# Nanobody design against a Uma2 family endonuclease

The target is a Uma2 family endonuclease from Methylococcaceae, possibly a single domain of it.

Target sequence: MRLTHFLSALVFGKAIVSVQNPLQLGDLSEPEPDFTLLKPNADFYCSRHPNANDVLLLIEVADSSLSFDQNQKLRLYATHNIPEYWLMNLNDPCVEIYRQPHGDCYGEKTALRVGDSITLSQLDQITINIADIL

Starting nanobody, numbered sequentially along the chain: QVQLVESGGGLVQAGGSLRLSCAASGSLSSFSAAGWYRQAPGKQRELVAAIFRSGTTNYADSVKGRFTISRDNAKNTVYLQMNSLKPGDTAVYYCNLFKLGRYFDIDYWGQGTQVTVSS

All structures and outcomes here are computed by a model: plausible, but not confirmed by measurement.

## Round 1

Problem: How do the replacements Arg53Ser (CDR2), Leu100Ile and Tyr103Asp (both CDR3) compare with the starting design?

Solution: The variant is superior by the score and becomes the reference. Ser53 trades a salt bridge with target Asp132 for hydrogen bonds to Asp132 and Asn129. Ile100 adds target Phe6 to leucine's contacts with Arg2, Leu3 and Ile133. Position 103, which only grazed target Arg2, loses touch. Binder Ser32 and Asp105 lose hydrogen bonds. No single replacement can be credited.

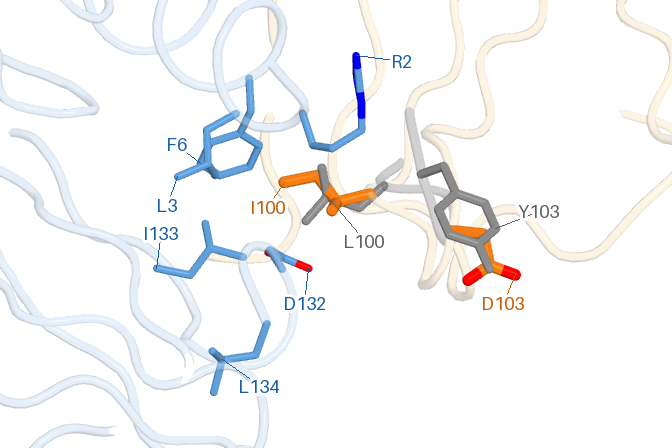
Leu100Ile and Tyr103Asp with target Arg2, Leu3, Phe6 and Ile133; old side chains are gray, new ones orange and target residues blue. In every panel, a dashed line is a polar contact in that particular model; only those that persist from model to model count as bonds in the text.

## Round 2

Problem: What does Ala50Leu in CDR2 do?

Solution: Predicted affinity is much lower. Leucine presses against target Ala9, which alanine only brushed. New contacts form at binder positions 56 and 57, but framework Leu47 loses target Ala9 and Phe12, and framework Tyr37 its hydrogen bond to target His5. The extra bulk probably shifts the binder.

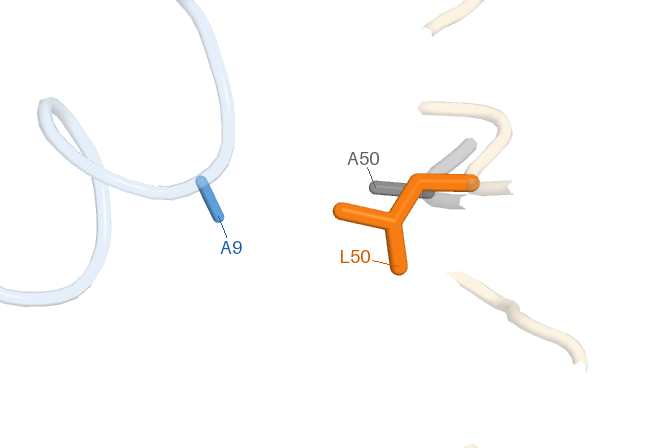
Ala50Leu beside target Ala9.

## Round 3

Problem: How does Ser54Thr in CDR2 fare?

Solution: It is inferior by the score. Threonine keeps serine's hydrogen bond to the target's Thr127 backbone and its packing with Thr127 and Ile128, and adds Asn129. These contacts do not explain the decline.

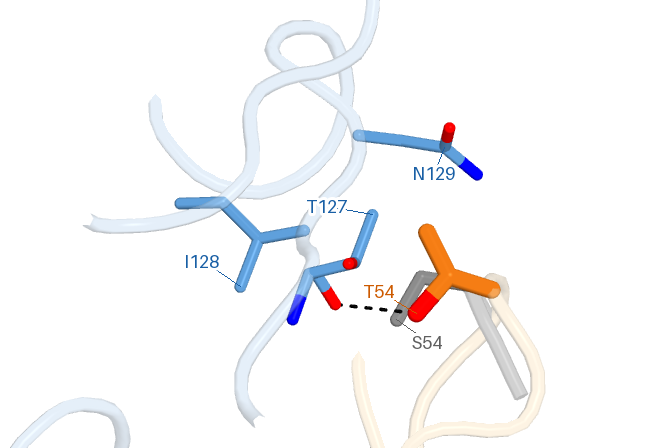
Ser54Thr with target Thr127, Ile128 and Asn129.

## Round 4

Problem: What follows from Phe52Ser in CDR2?

Solution: Predicted affinity falls sharply. Phenylalanine covers target Phe6, Ala9 and Leu10, whereas serine reaches only Leu10. Binder Tyr37 and Ser54 also lose contacts. This nonpolar helix face apparently needs a large hydrophobic partner.

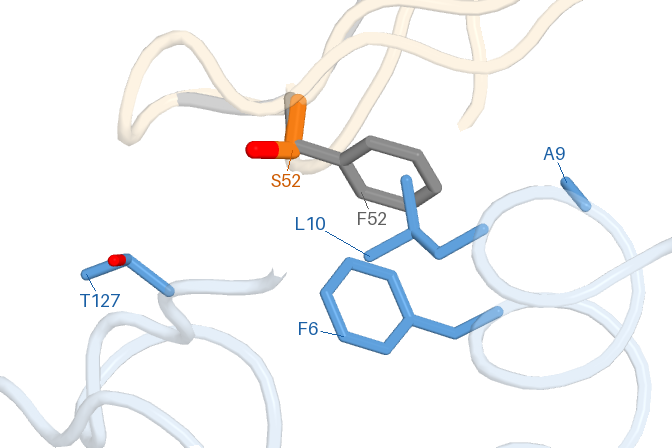
Phe52Ser with target Phe6, Ala9 and Leu10.

## Round 5

Problem: What happens with Asn58Ser (CDR2), Phe104Ile and Asp105Thr (both CDR3)?

Solution: By the score, the variant is far inferior. Asn58 hydrogen-bonds to the target backbone at Ala9, Leu10 and Phe12; the shorter serine retains only Ala9. Position 104 has no stable contact either way, and Thr105 scarcely reaches target Arg2, against which aspartate rested. The lost bonds are a plausible cause, though not an isolated one.

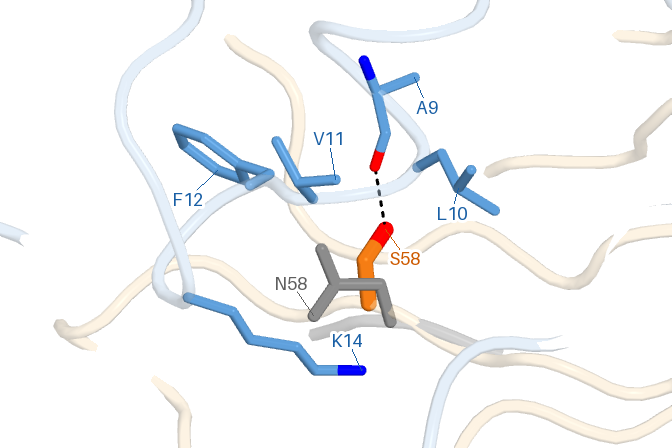
Asn58Ser with target Ala9, Leu10 and Phe12.

## Round 6

Problem: What is the effect of Ser32Tyr (CDR1), Asn58Asp (CDR2) and Asp105Val (CDR3)?

Solution: Predicted affinity is far lower, and the binder cannot be placed reliably. In the reference, Ser32 touches target Phe6 and Asp132, Asn58 bonds to the target backbone, and Asp105 meets target Arg2. Aspartate cannot donate hydrogen bonds as asparagine does, which may matter, but any of the three could be responsible.

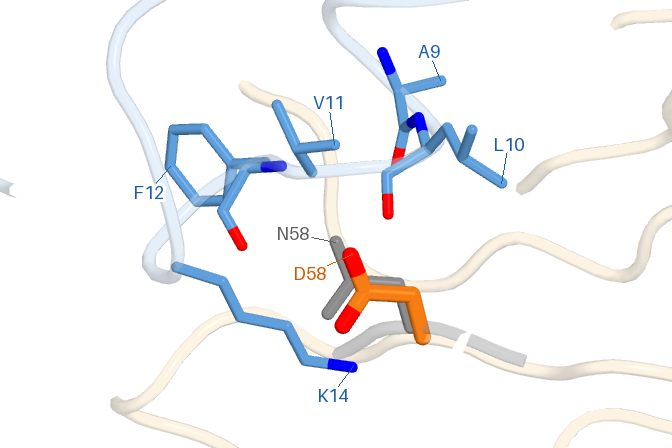
Asn58Asp, overlaid on the reference pose, with target Ala9, Leu10 and Phe12.

## Round 7

Problem: What does Thr56Phe in CDR2 change?

Solution: Predicted affinity is higher, and this becomes the reference. Threonine touches target Ile126 and hydrogen-bonds to the Thr127 backbone. Phenylalanine gives up that bond but spans target Leu10, Gln125 and Ile126, while binder Asn58 gains a hydrogen bond to target Lys14. Burying more nonpolar surface probably outweighs the lost bond.

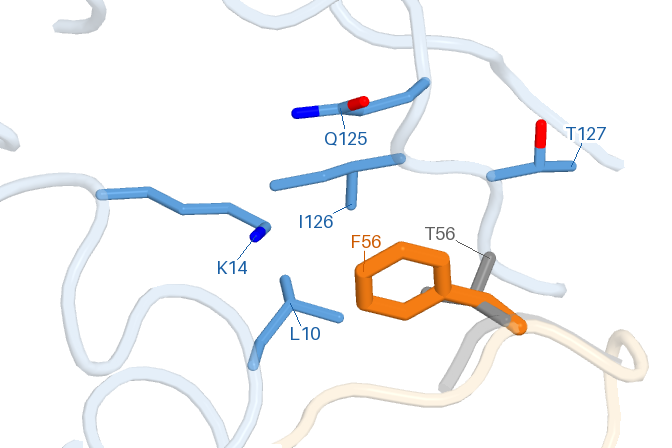
Thr56Phe with target Leu10, Gln125, Ile126 and Thr127.

## Round 8

Problem: How do Phe56Thr (CDR2), Phe98Tyr and Asp105Glu (both CDR3) fare together?

Solution: The combination is far inferior by the score. Thr56 regains its backbone bond but loses target Leu10 and Gln125. Tyr98 keeps phenylalanine's contacts with target His5 and Phe6 and adds a hydrogen bond to the Arg2 backbone. Glu105, like aspartate, touches target Arg2. Undoing round 7 likely accounts for part of the loss.

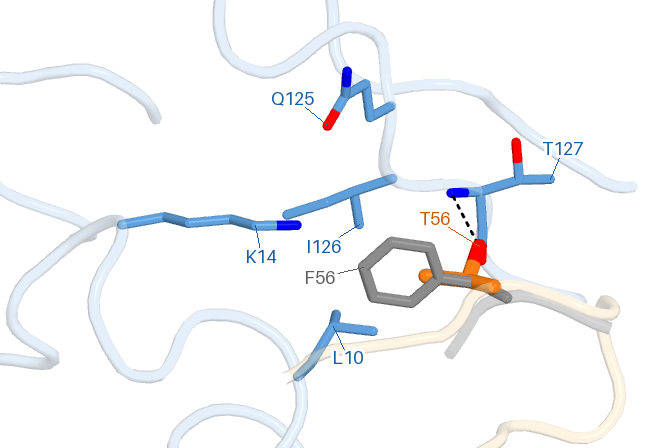
Phe56Thr with target Leu10, Gln125, Ile126 and Thr127.

## Round 9

Problem: What do Gly101Asp and Asp103Glu in CDR3 do?

Solution: Predicted affinity is essentially unchanged, and the reference stays. Position 101 still bonds to target Arg2 through its own backbone, which needs no particular side chain. Position 103 remains without a lasting contact.

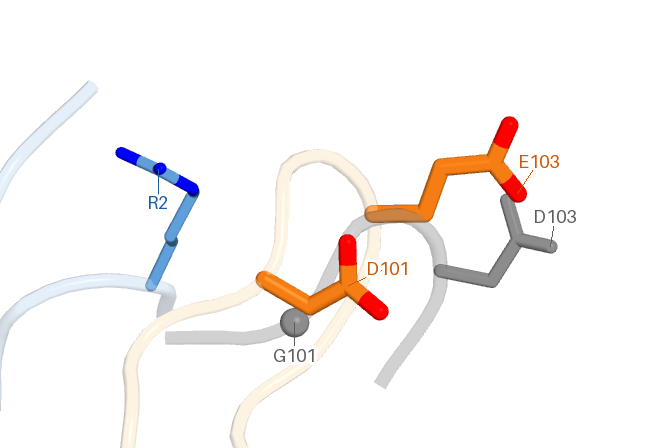
Gly101Asp and Asp103Glu with target Arg2.

## Round 10

Problem: What results from Phe56Ile (CDR2) with Asp105Glu (CDR3)?

Solution: The score marks the pair as greatly inferior. Ile56 keeps target Leu10 and Ile126 but loses Gln125, perhaps for lack of a broad ring. Position 105 leaves target Arg2 and merely brushes Met1. Asp105Glu also appears in round 8, so it may share the blame.

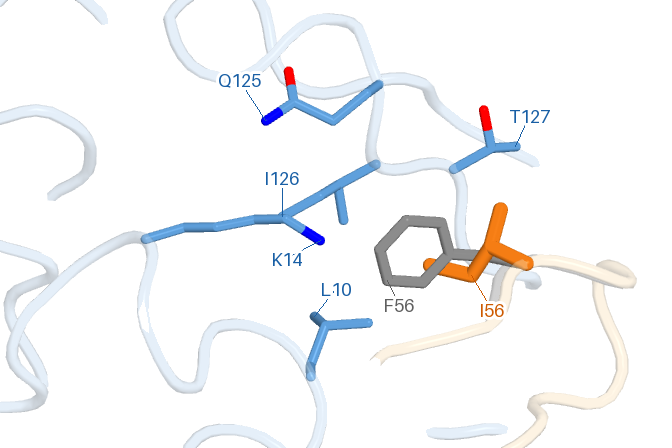
Phe56Ile with target Leu10, Gln125 and Ile126.

## Round 11

Problem: How does Phe52Glu in CDR2 compare?

Solution: Predicted affinity drops steeply, and no dependable pose emerges. A charge replaces the ring that covered target Phe6, Ala9 and Leu10. Together with round 4, this suggests that the patch suits hydrophobic bulk rather than polar groups.

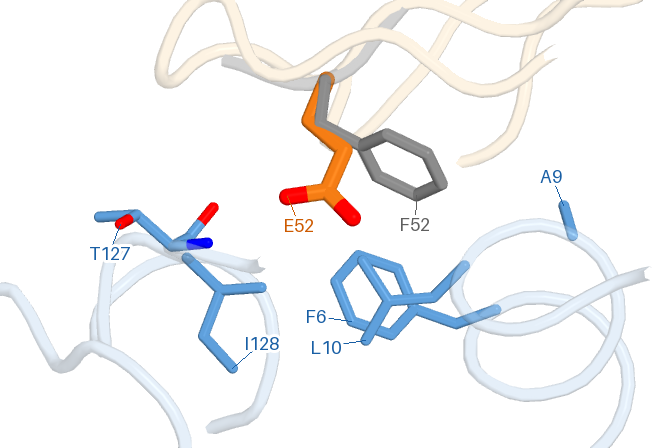
Phe52Glu, overlaid on the reference pose, with target Phe6, Ala9 and Leu10.

## Round 12

Problem: What comes of Ser54Glu (CDR2) and Ile100Lys (CDR3)?

Solution: The variant is far inferior by the score, and its placement is uncertain. In the reference, Ser54 sits against target Thr127 and Ile128, and Ile100 against target Arg2 and Leu3. Glutamate may crowd the strand, or lysine may be repelled by Arg2; the two cannot be separated.

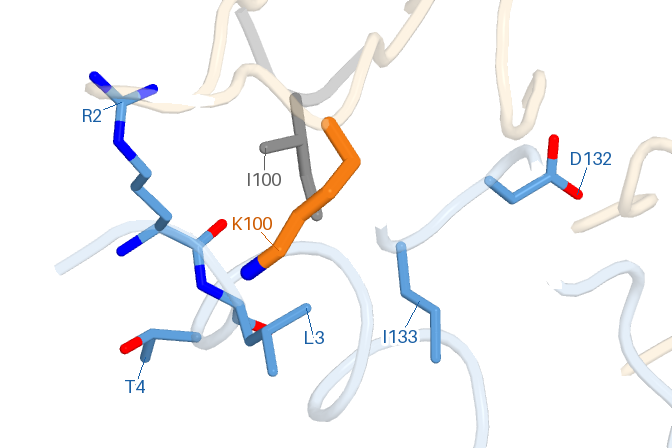
Ile100Lys, overlaid on the reference pose, with target Arg2, Leu3 and Ile133.

## Round 13

Problem: How do Ser32Leu (CDR1) and Phe56Tyr (CDR2) perform?

Solution: Much lower affinity is predicted. Leu32 still touches target Asp132 but loses serine's hydrogen bond to its backbone and the contact with Phe6. Tyr56 keeps the ring's contacts and adds a bond to the target's Leu10 backbone. The contacts point toward Leu32, though neither replacement is tested alone.

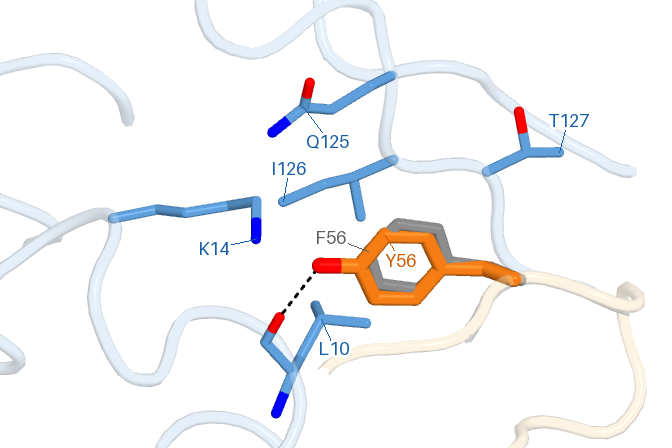
Phe56Tyr with target Leu10, Gln125 and Ile126.

## Round 14

Problem: What does Ser53Gln in CDR2 do?

Solution: Predicted affinity is lower. Serine's hydrogen bonds to target Asn129 and Asp132 give way to simple packing against Asp132. Glutamine is probably too long to position its polar end for those bonds.

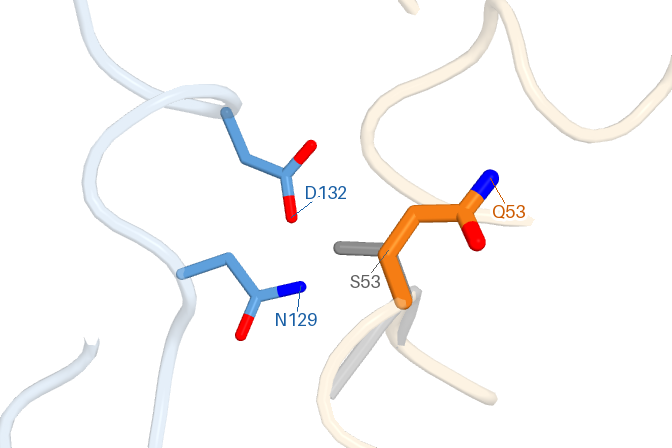
Ser53Gln with target Asn129 and Asp132.

## Round 15

Problem: How does Ser54Thr in CDR2 fare now that the reference carries Phe56?

Solution: The two designs are about level by the score, so serine stays. Threonine again preserves serine's contacts and adds target Asn129. In neither background does the extra methyl group bring a gain.

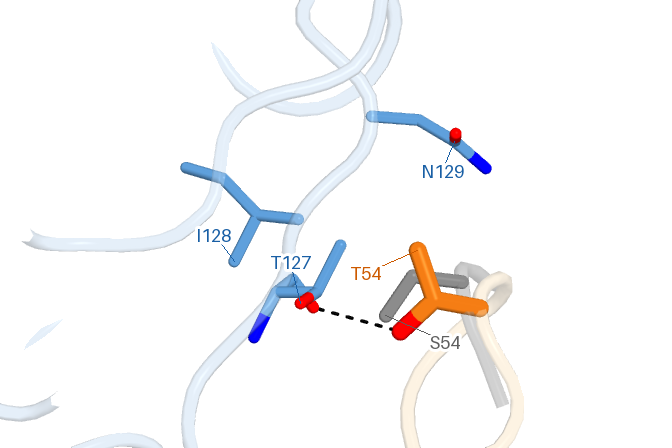
Ser54Thr with target Thr127, Ile128 and Asn129.

## Round 16

Problem: What is the effect of Ala33Ile (CDR1) and Ile100Leu (CDR3)?

Solution: The variant is superior by the score and becomes the reference. Alanine had no stable contact, but Ile33 reaches target Phe6. Binder Ser32 leaves Phe6 and gains a hydrogen bond to target Asp132. Leu100 keeps target Arg2 and exchanges Leu3 for Ile133. The new hydrophobic contact at 33 may help, but the credit cannot be divided.

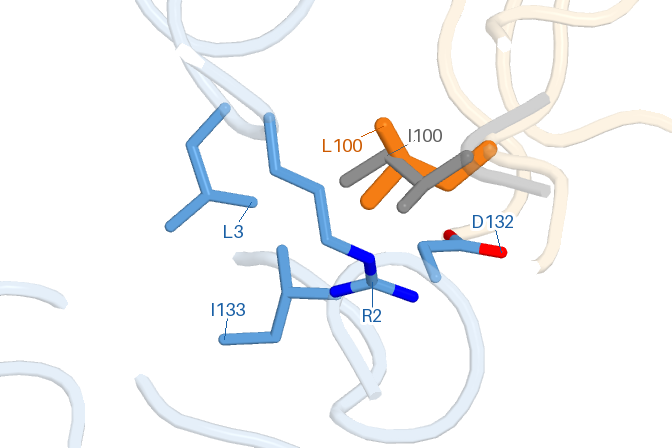
Ile100Leu with target Arg2, Leu3 and Ile133.

## The resulting design

The round 16 design is the best overall, with a confidently modelled interface and far higher predicted affinity than the start. It carries Ala33Ile, Arg53Ser, Thr56Phe and Tyr103Asp.

Final sequence: QVQLVESGGGLVQAGGSLRLSCAASGSLSSFSIAGWYRQAPGKQRELVAAIFSSGFTNYADSVKGRFTISRDNAKNTVYLQMNSLKPGDTAVYYCNLFKLGRDFDIDYWGQGTQVTVSS

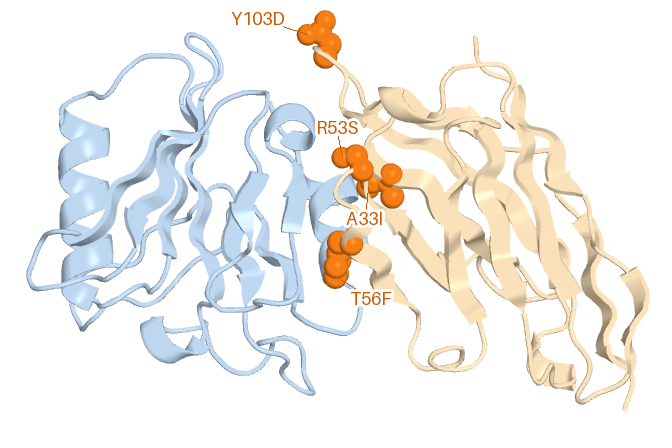
The final complex, with the target pale blue, the binder pale orange and side chains that differ from the start as orange spheres.

## What the target wants

The predictions favor hydrophobic cover for the target's helix at His5, Phe6, Ala9 and Leu10, supplied by binder Phe52, Phe98, Ile33 and Leu47. They favor phenylalanine at binder position 56, bridging target Leu10 and Ile126, and leucine or isoleucine at 100, near target Arg2 and Ile133.

Around this core, the preferred binder side chains are compact and polar: serines at 32, 53 and 54 for target Asp132, Asn129 and the Thr127 backbone, and Asn58 for the target backbone at Leu10 and Phe12. Binder positions 101 and 103 appear tolerant.

The predictions argue against leucine at binder position 50, polar side chains at 52 and glutamine at 53. Every variant that alters Ser32, Asn58 or Asp105 also fares poorly, though always alongside other replacements. Binder Lys64 lies near the like charge of target Lys14, a possible repulsion that remains untested.